Client: The target is acyl carrier protein from Pseudomonas: MSDFLTDESGLEHQVKKVLSDYFSVSWTTIEIHSRLVEDLYVDSVGVVEIVMALNEAFGIDLPEEGVEQWKTVGDICELVNATARSLDRIH

The starting design is a 69-residue minibinder: SRALRRYYRRQIRRFRRAIRILRRRSPRQNRWAIRRLLAFIREQLAILPDSEELQAEEEAAEELLAEAQ

Here is the predicted structure of the unmutated complex.
């Protein structure tokens, strides 16, 4: 149970599901390399909406400075993974 | 135009939903998100300064930010 957040494949799938629900599109059209602005047309409010959805789904609090660096879906996965690992306090 | 009116109606609904969600969660932990939302509302107000709906969303977001202080 606790390891599914550290599995890149499982984490990527969960992130894509959250984004798919938000955009009302098939999760198969969202790829790791999809660009938030250029490919998915995310605006500034969309960033807030995505952050709120991810925080709820993963039980985390994504940090602003990491969110500001987002360009692709892969960047989202990396930040979610890093934030979730920090919360687990694995040393 | 009709497309522009639909666009702003959609933005208003998005702002209302986001404010509702941010108010339910700890506002202090989401101060940066509230600021980002408020900045975007103000960008829309620069385009439509007489929109009473956008003015109401700005006021609601300002109240939420004050609660998050």
């Amino acid at each position: 149970m606790s390891d599914f957040l550290t599995d890149e494949s499982g984490l990527e799938h969960q992130v894509k599901k959250v984004l798919s629900d938000y955009f009302s599109v098939s999760w198969t059209t969202i790829e790791i390399h999809s660009r938030l602005v250029e490919d998915l047309y995310v605006d500034s409010v969309g960033v807030v909406e995505i952050v709120m959805a991810l925080n709820e789904a993963f039980g985390i609090d994504l940090p602003e400075e990491g969110v500001e660096q987002w360009k692709t879906v892969g960047d989202i996965c990396e930040l979610v993974n890093a934030t979730a690992r920090s919360l687990d306090r694995i040393h | 135009s009709r497309a522009l009116r639909r666009y702003y109606r959609r933005q208003i609904r998005r702002f209302r939903r986001a404010i509702r969600i941010l108010r339910r969660r700890s506002p202090r932990q989401n101060r940066w998100a509230i600021r980002r939302l408020l900045a975007f509302i103000r960008e829309q107000l620069a385009i439509l300064p007489d929109s009473e709906e956008l003015q109401a969303e700005e006021e609601a977001a300002e109240e939420l930010l004050a609660e998050a202080q």

Where do they meet?

Consultant: At a mostly helical site, where the target's hydrophobic V45, V48, V51 and M52 lie among its acidic D43, E49, E56, D61 and E64. The binder covers it with helices 1 and 2 and the loop between them. The structures are computed rather than measured, so every effect on binding is a prediction too.

Client: What does the first mutation, A60E, do?

Consultant: It is predicted to weaken binding. Neither side chain at this helix 3 position holds a target contact. Elsewhere, binder R36 loses a hydrogen bond to target S44 and binder L37 leaves target V45, but the link to the mutation is unclear.

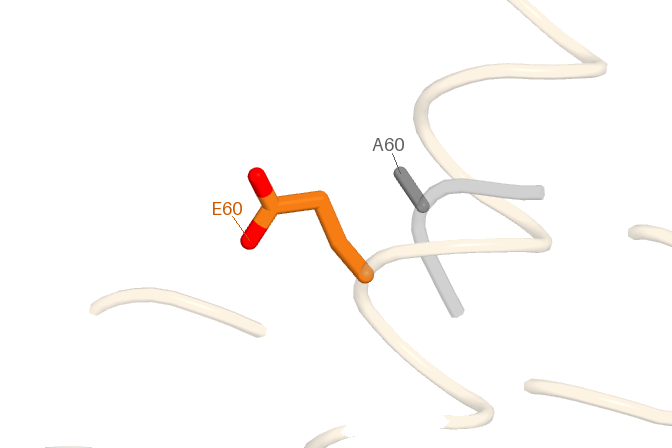
A60E, with the old side chain gray and the new one orange; target residues, otherwise blue, are too distant to draw. Here and below, any dashes link polar atoms that lie close in one sampled model; the text follows the consensus of the predictions, so the two can differ.

Client: And R25K, in the loop?

Consultant: Computed binding goes down. Arginine forms salt bridges with target E56 and D61, while lysine keeps only E56, perhaps because its smaller charged group cannot span both.

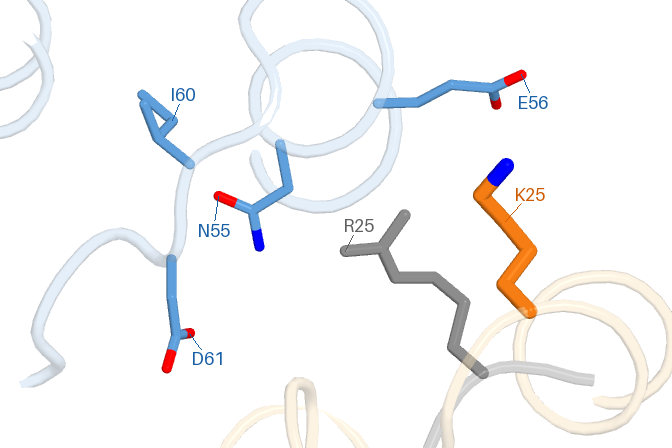
R25K beside target N55, E56, I60 and D61.

Client: What about L37Y, on helix 2?

Consultant: It is expected to reduce affinity sharply. Leucine rests against target V45; tyrosine also reaches target V48 and M52 and hydrogen-bonds to E49. However, binder R36 loses contacts with target S44 and V47, so the bulky ring may disturb the neighboring fit.

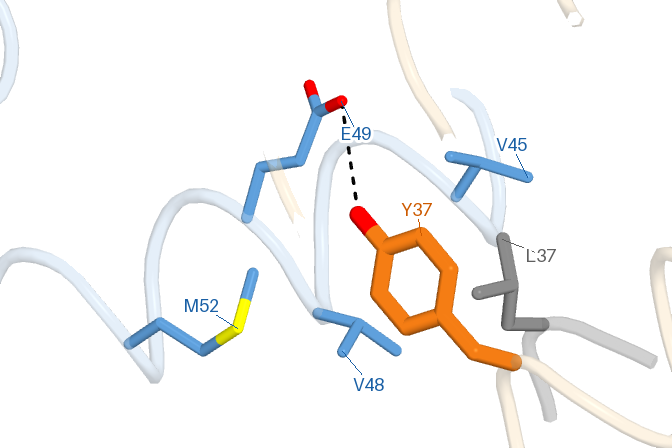
L37Y with target V45, V48, E49 and M52.

Client: How does Q29H fare?

Consultant: The prediction is weaker binding. Both side chains only graze target D61 from helix 2, and the mixed gains and losses elsewhere offer no clear explanation.

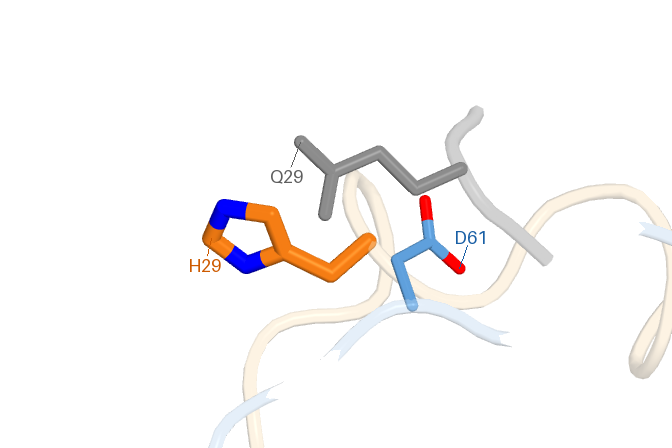
Q29H near target D61.

Client: Suppose A18G, I21P and F40S come together?

Consultant: Computed binding drops steeply. Positions 18 and 21 lose touch with target M52, and serine just brushes target V45 where phenylalanine covered S44 and V45. Glycine and proline may also destabilize helix 1, though this step cannot separate the three effects.

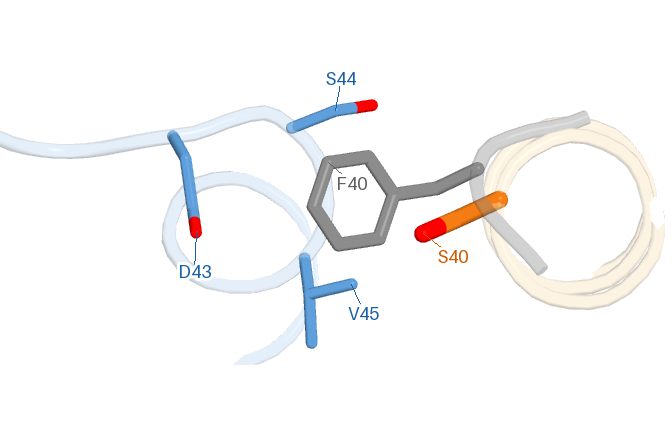
F40S with target D43, S44 and V45.

Client: What happens with R14W, on helix 1?

Consultant: It is predicted to weaken binding greatly. Arginine forms salt bridges with target D43 and E49 and a hydrogen bond to target Y22. The tryptophan variant cannot be placed reliably, plausibly because that charge pairing is gone.

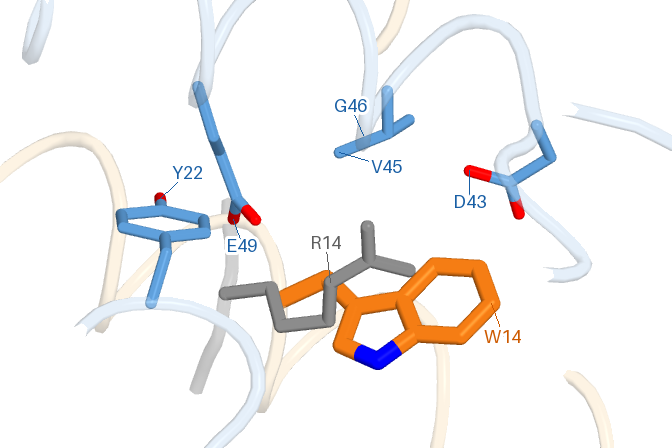
R14W with target Y22, D43, V45 and E49.

Client: And R36N, on helix 2?

Consultant: Expect a large reduction in affinity. Arginine hydrogen-bonds to target S44, including its backbone, and lies against target V47 and V48. Asparagine merely skims V48 and is probably too short to do either job.

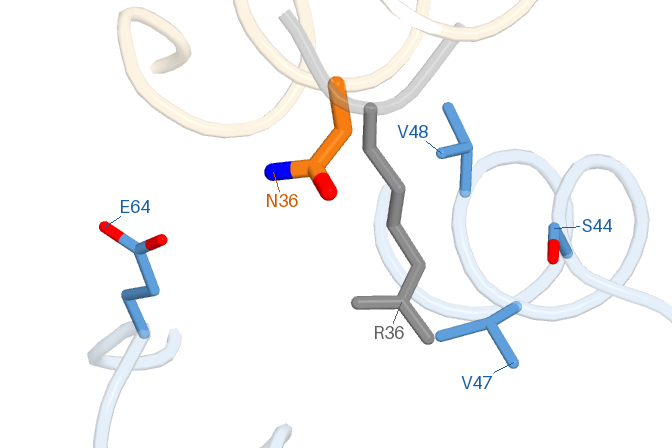
R36N with target S44, V47, V48 and E64.

Client: What about L37I, E57A and L65W in one step?

Consultant: Together they are expected to enhance affinity, and this variant replaces the start as the current lead. Position 37 shifts from target V45 to V48, while 57 and 65, on helix 3, have no lasting target contact before or after. Binder R25, N30 and W32 gain contacts with target E56, N55 and P63 respectively, though binder F15 and R36 lose some. The interface may settle differently, but no single mutation can take the credit.

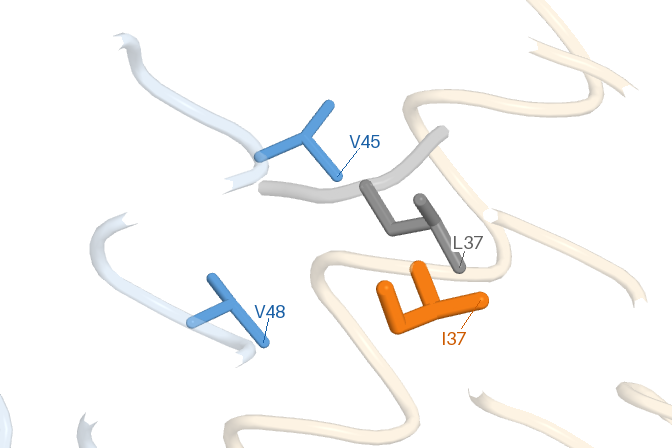
L37I with target V45 and V48.

Client: On that lead, what does Q11I do?

Consultant: Computed binding falls sharply. Either residue only grazes target V45 from helix 1, which explains little. The cost may be indirect, since binder W32 loses target P63 and binder R36 loses target V48.

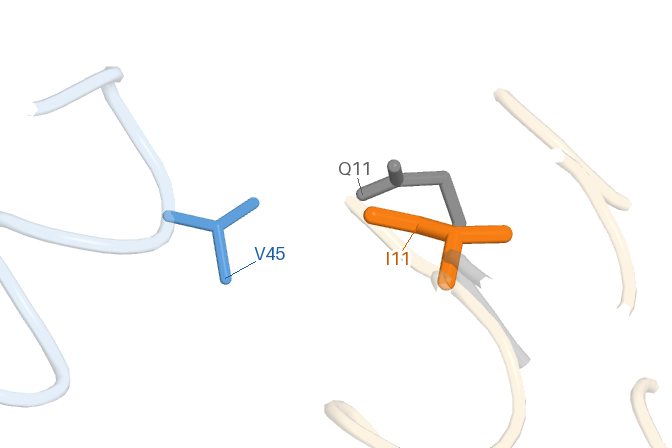
Q11I near target V45.

Client: How about F15W, L22Y and F40I?

Consultant: The combination is predicted to weaken binding substantially. Position 15 trades a faint contact with target V45 for one with E49, binder position 22 stays on target M52, and position 40 loses target V48. Binder R14 and I21 also lose packing, suggesting a poorer overall fit with no identifiable single cause.

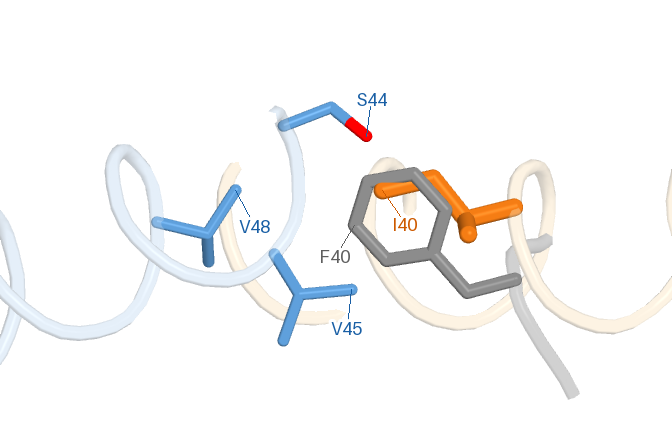
F40I with target S44, V45 and V48.

Client: And I21V?

Consultant: Computed binding is essentially unchanged, so the current lead keeps isoleucine. The shorter valine gives up the contact with target M52, which suggests that this particular contact contributes little.

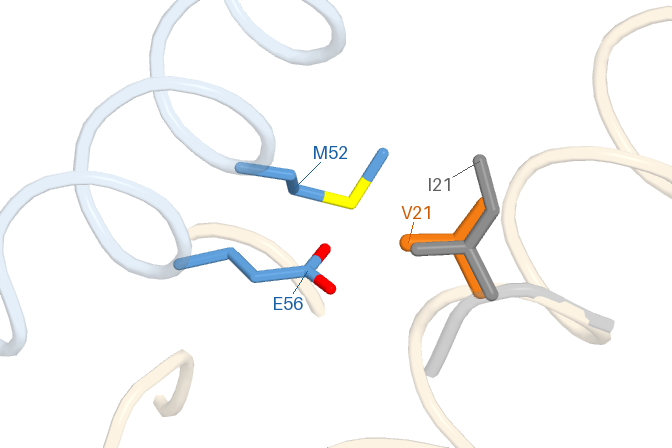
I21V with target M52 and E56.

Client: What does R35K do, on helix 2?

Consultant: It is expected to reduce affinity. Arginine forms a salt bridge with target E64, whereas lysine finds no stable partner. The charge is the same, so reach or geometry probably matters.

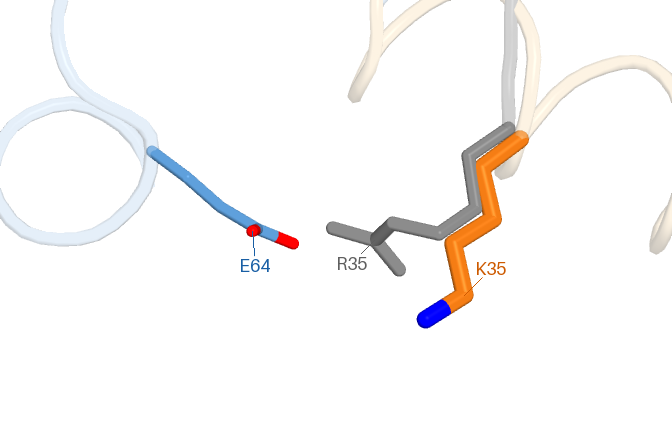
R35K near target E64.

Client: What about S26N, in the loop?

Consultant: Computed binding goes up, and the mutation joins the current lead. Neither residue keeps a contact with the target, so contacts do not explain the gain. An effect on loop shape is one possibility.

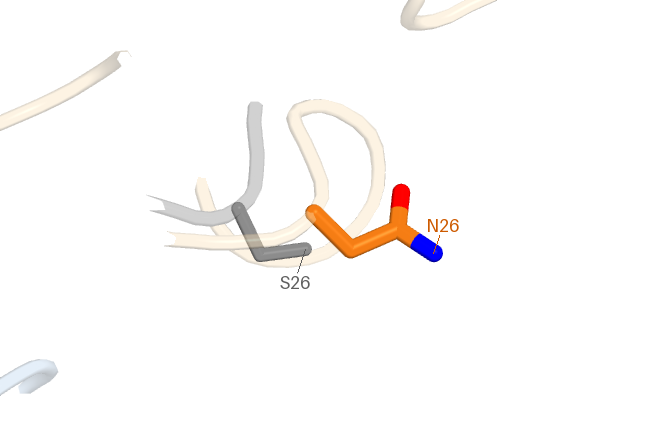
S26N, with no target residue near enough to draw.

Client: And L22M, on helix 1?

Consultant: It is predicted to weaken binding markedly. Both side chains sit against target M52, and binder R25 even gains a hydrogen bond to the backbone of target N55. The contacts leave the loss unexplained, though branched leucine may fit better than flexible methionine.

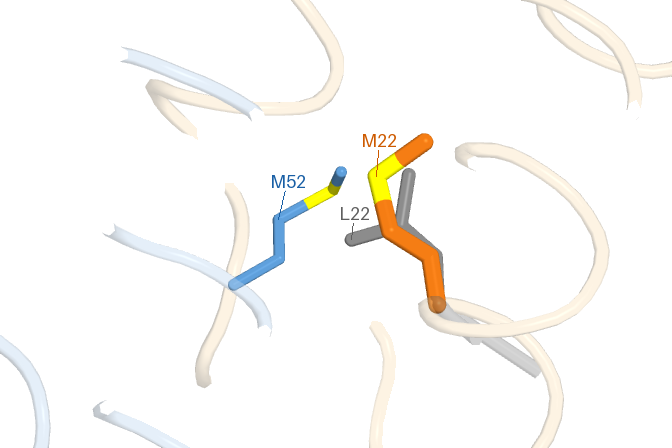
L22M beside target M52.

Client: How does R25L fare?

Consultant: Computed binding holds about level, and arginine stays. In the current lead it simply lies against target E56, as leucine also does, so its charge seems dispensable here. The earlier lysine mutation replaced an arginine that made two salt bridges, which may explain the difference.

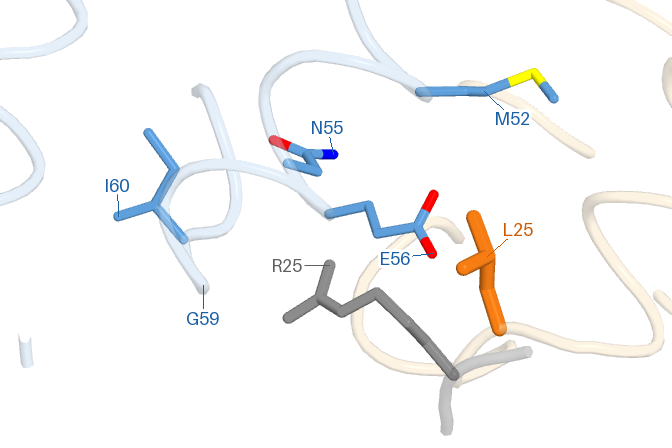
R25L with target M52, N55, E56, G59 and I60.

Client: What happens with N30L, on helix 2?

Consultant: A large drop in affinity is expected. Asparagine hydrogen-bonds to target N55, which leucine's side chain cannot do. The binder shifts, its Q29 gaining hydrogen bonds while its W32 loses target L62 and P63. The asparagine probably helps hold the helix in position.

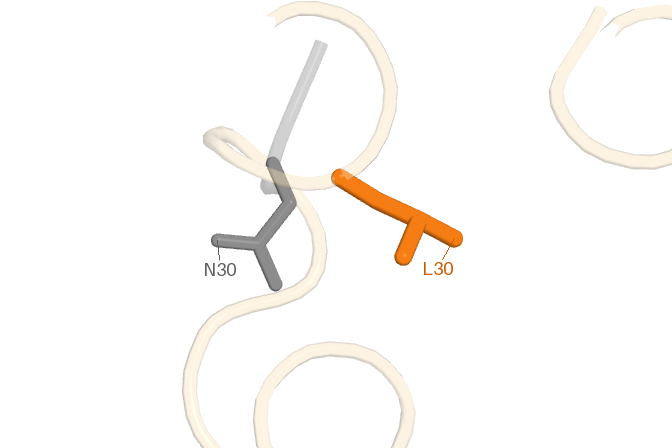
N30L, with the old binder laid onto the new pose and no target residue close enough to draw.

Client: And R36Y?

Consultant: Computed binding goes far down. In the current lead, arginine lies against target V48 and E64 and forms salt bridges with E64 and E68. Tyrosine keeps those partners, but its neutral hydrogen bonds appear to be a poor substitute for charge pairing.

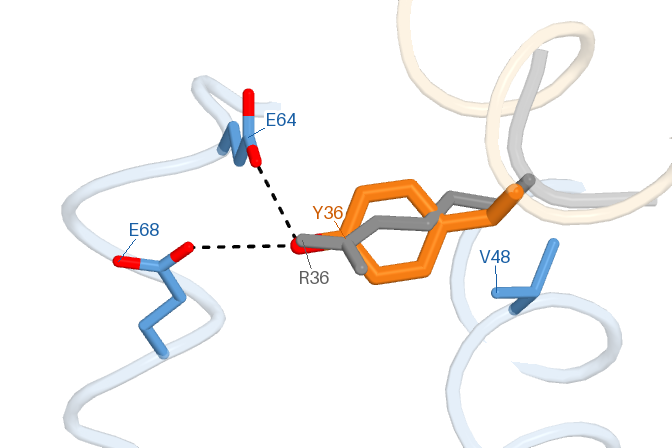
R36Y with target V48, E64 and E68.

Client: What about Q29L?

Consultant: It is expected to reduce affinity greatly. Glutamine lightly touches target N55, I60 and D61; leucine brushes only D61, and binder W32 loses target P63. Since histidine also fares worse, glutamine may suit this polar edge in ways its faint contacts do not reveal.

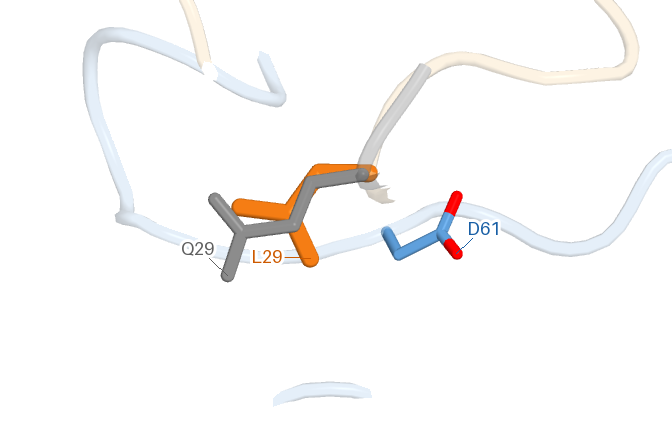
Q29L near target D61.

Client: And F15Y, R35Y and F40Y together?

Consultant: They are predicted to weaken binding severely, leaving no dependable model of the complex. Beforehand, F15 grazes target V45, R35 pairs with target E64, and F40 covers target S44, V45 and V48. Lost charge or buried hydroxyls could be responsible, but the mutations cannot be judged separately.

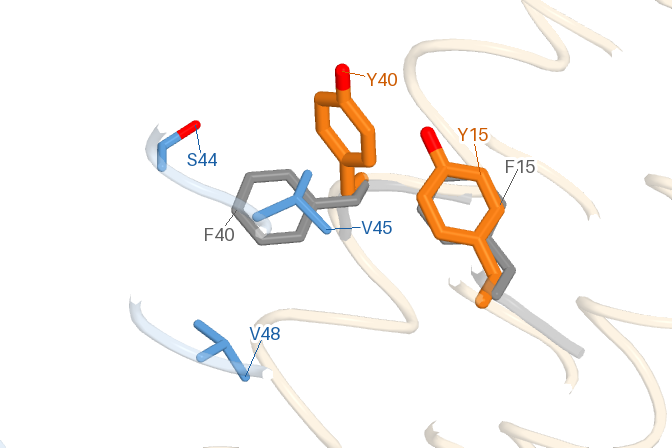
F40Y and F15Y, with the variant laid onto the earlier design's pose beside target S44, V45 and V48.

Client: Which design comes out best overall?

Consultant: The one carrying S26N, L37I, E57A and L65W, predicted to bind far more strongly than the start: SRALRRYYRRQIRRFRRAIRILRRRNPRQNRWAIRRILAFIREQLAILPDSEELQAAEEAAEELWAEAQ

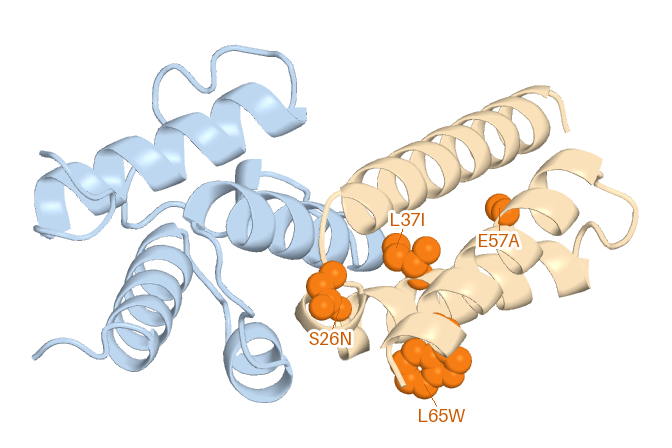
The final complex, with the target pale blue, the binder pale orange and side chains that differ from the start as orange spheres.

Client: So what does this target want from a binder?

Consultant: The predictions favor a closely fitted hydrophobic center flanked by arginines. In the center, binder F40 covers target S44, V45 and V48, binder I37 meets target V48, and binder A18, I21 and L22 surround target M52. Binder W32 lies across target V51, P63, E64 and V67, although no step tests it. Around them, binder R14 pairs with target D43 and E49, R35 with target E64, and R36 with target E64 and E68. The predictions also favor amide side chains at binder positions 26, 29 and 30, with N30 hydrogen-bonding to target N55.

They tolerate valine at binder position 21 and leucine at 25. They argue against replacing R14, R35 or R36, putting tyrosine at 37 or methionine at 22, and making 11, 29 or 30 hydrophobic. Neither extra contacts nor a conserved charge is enough to ensure that computed binding holds.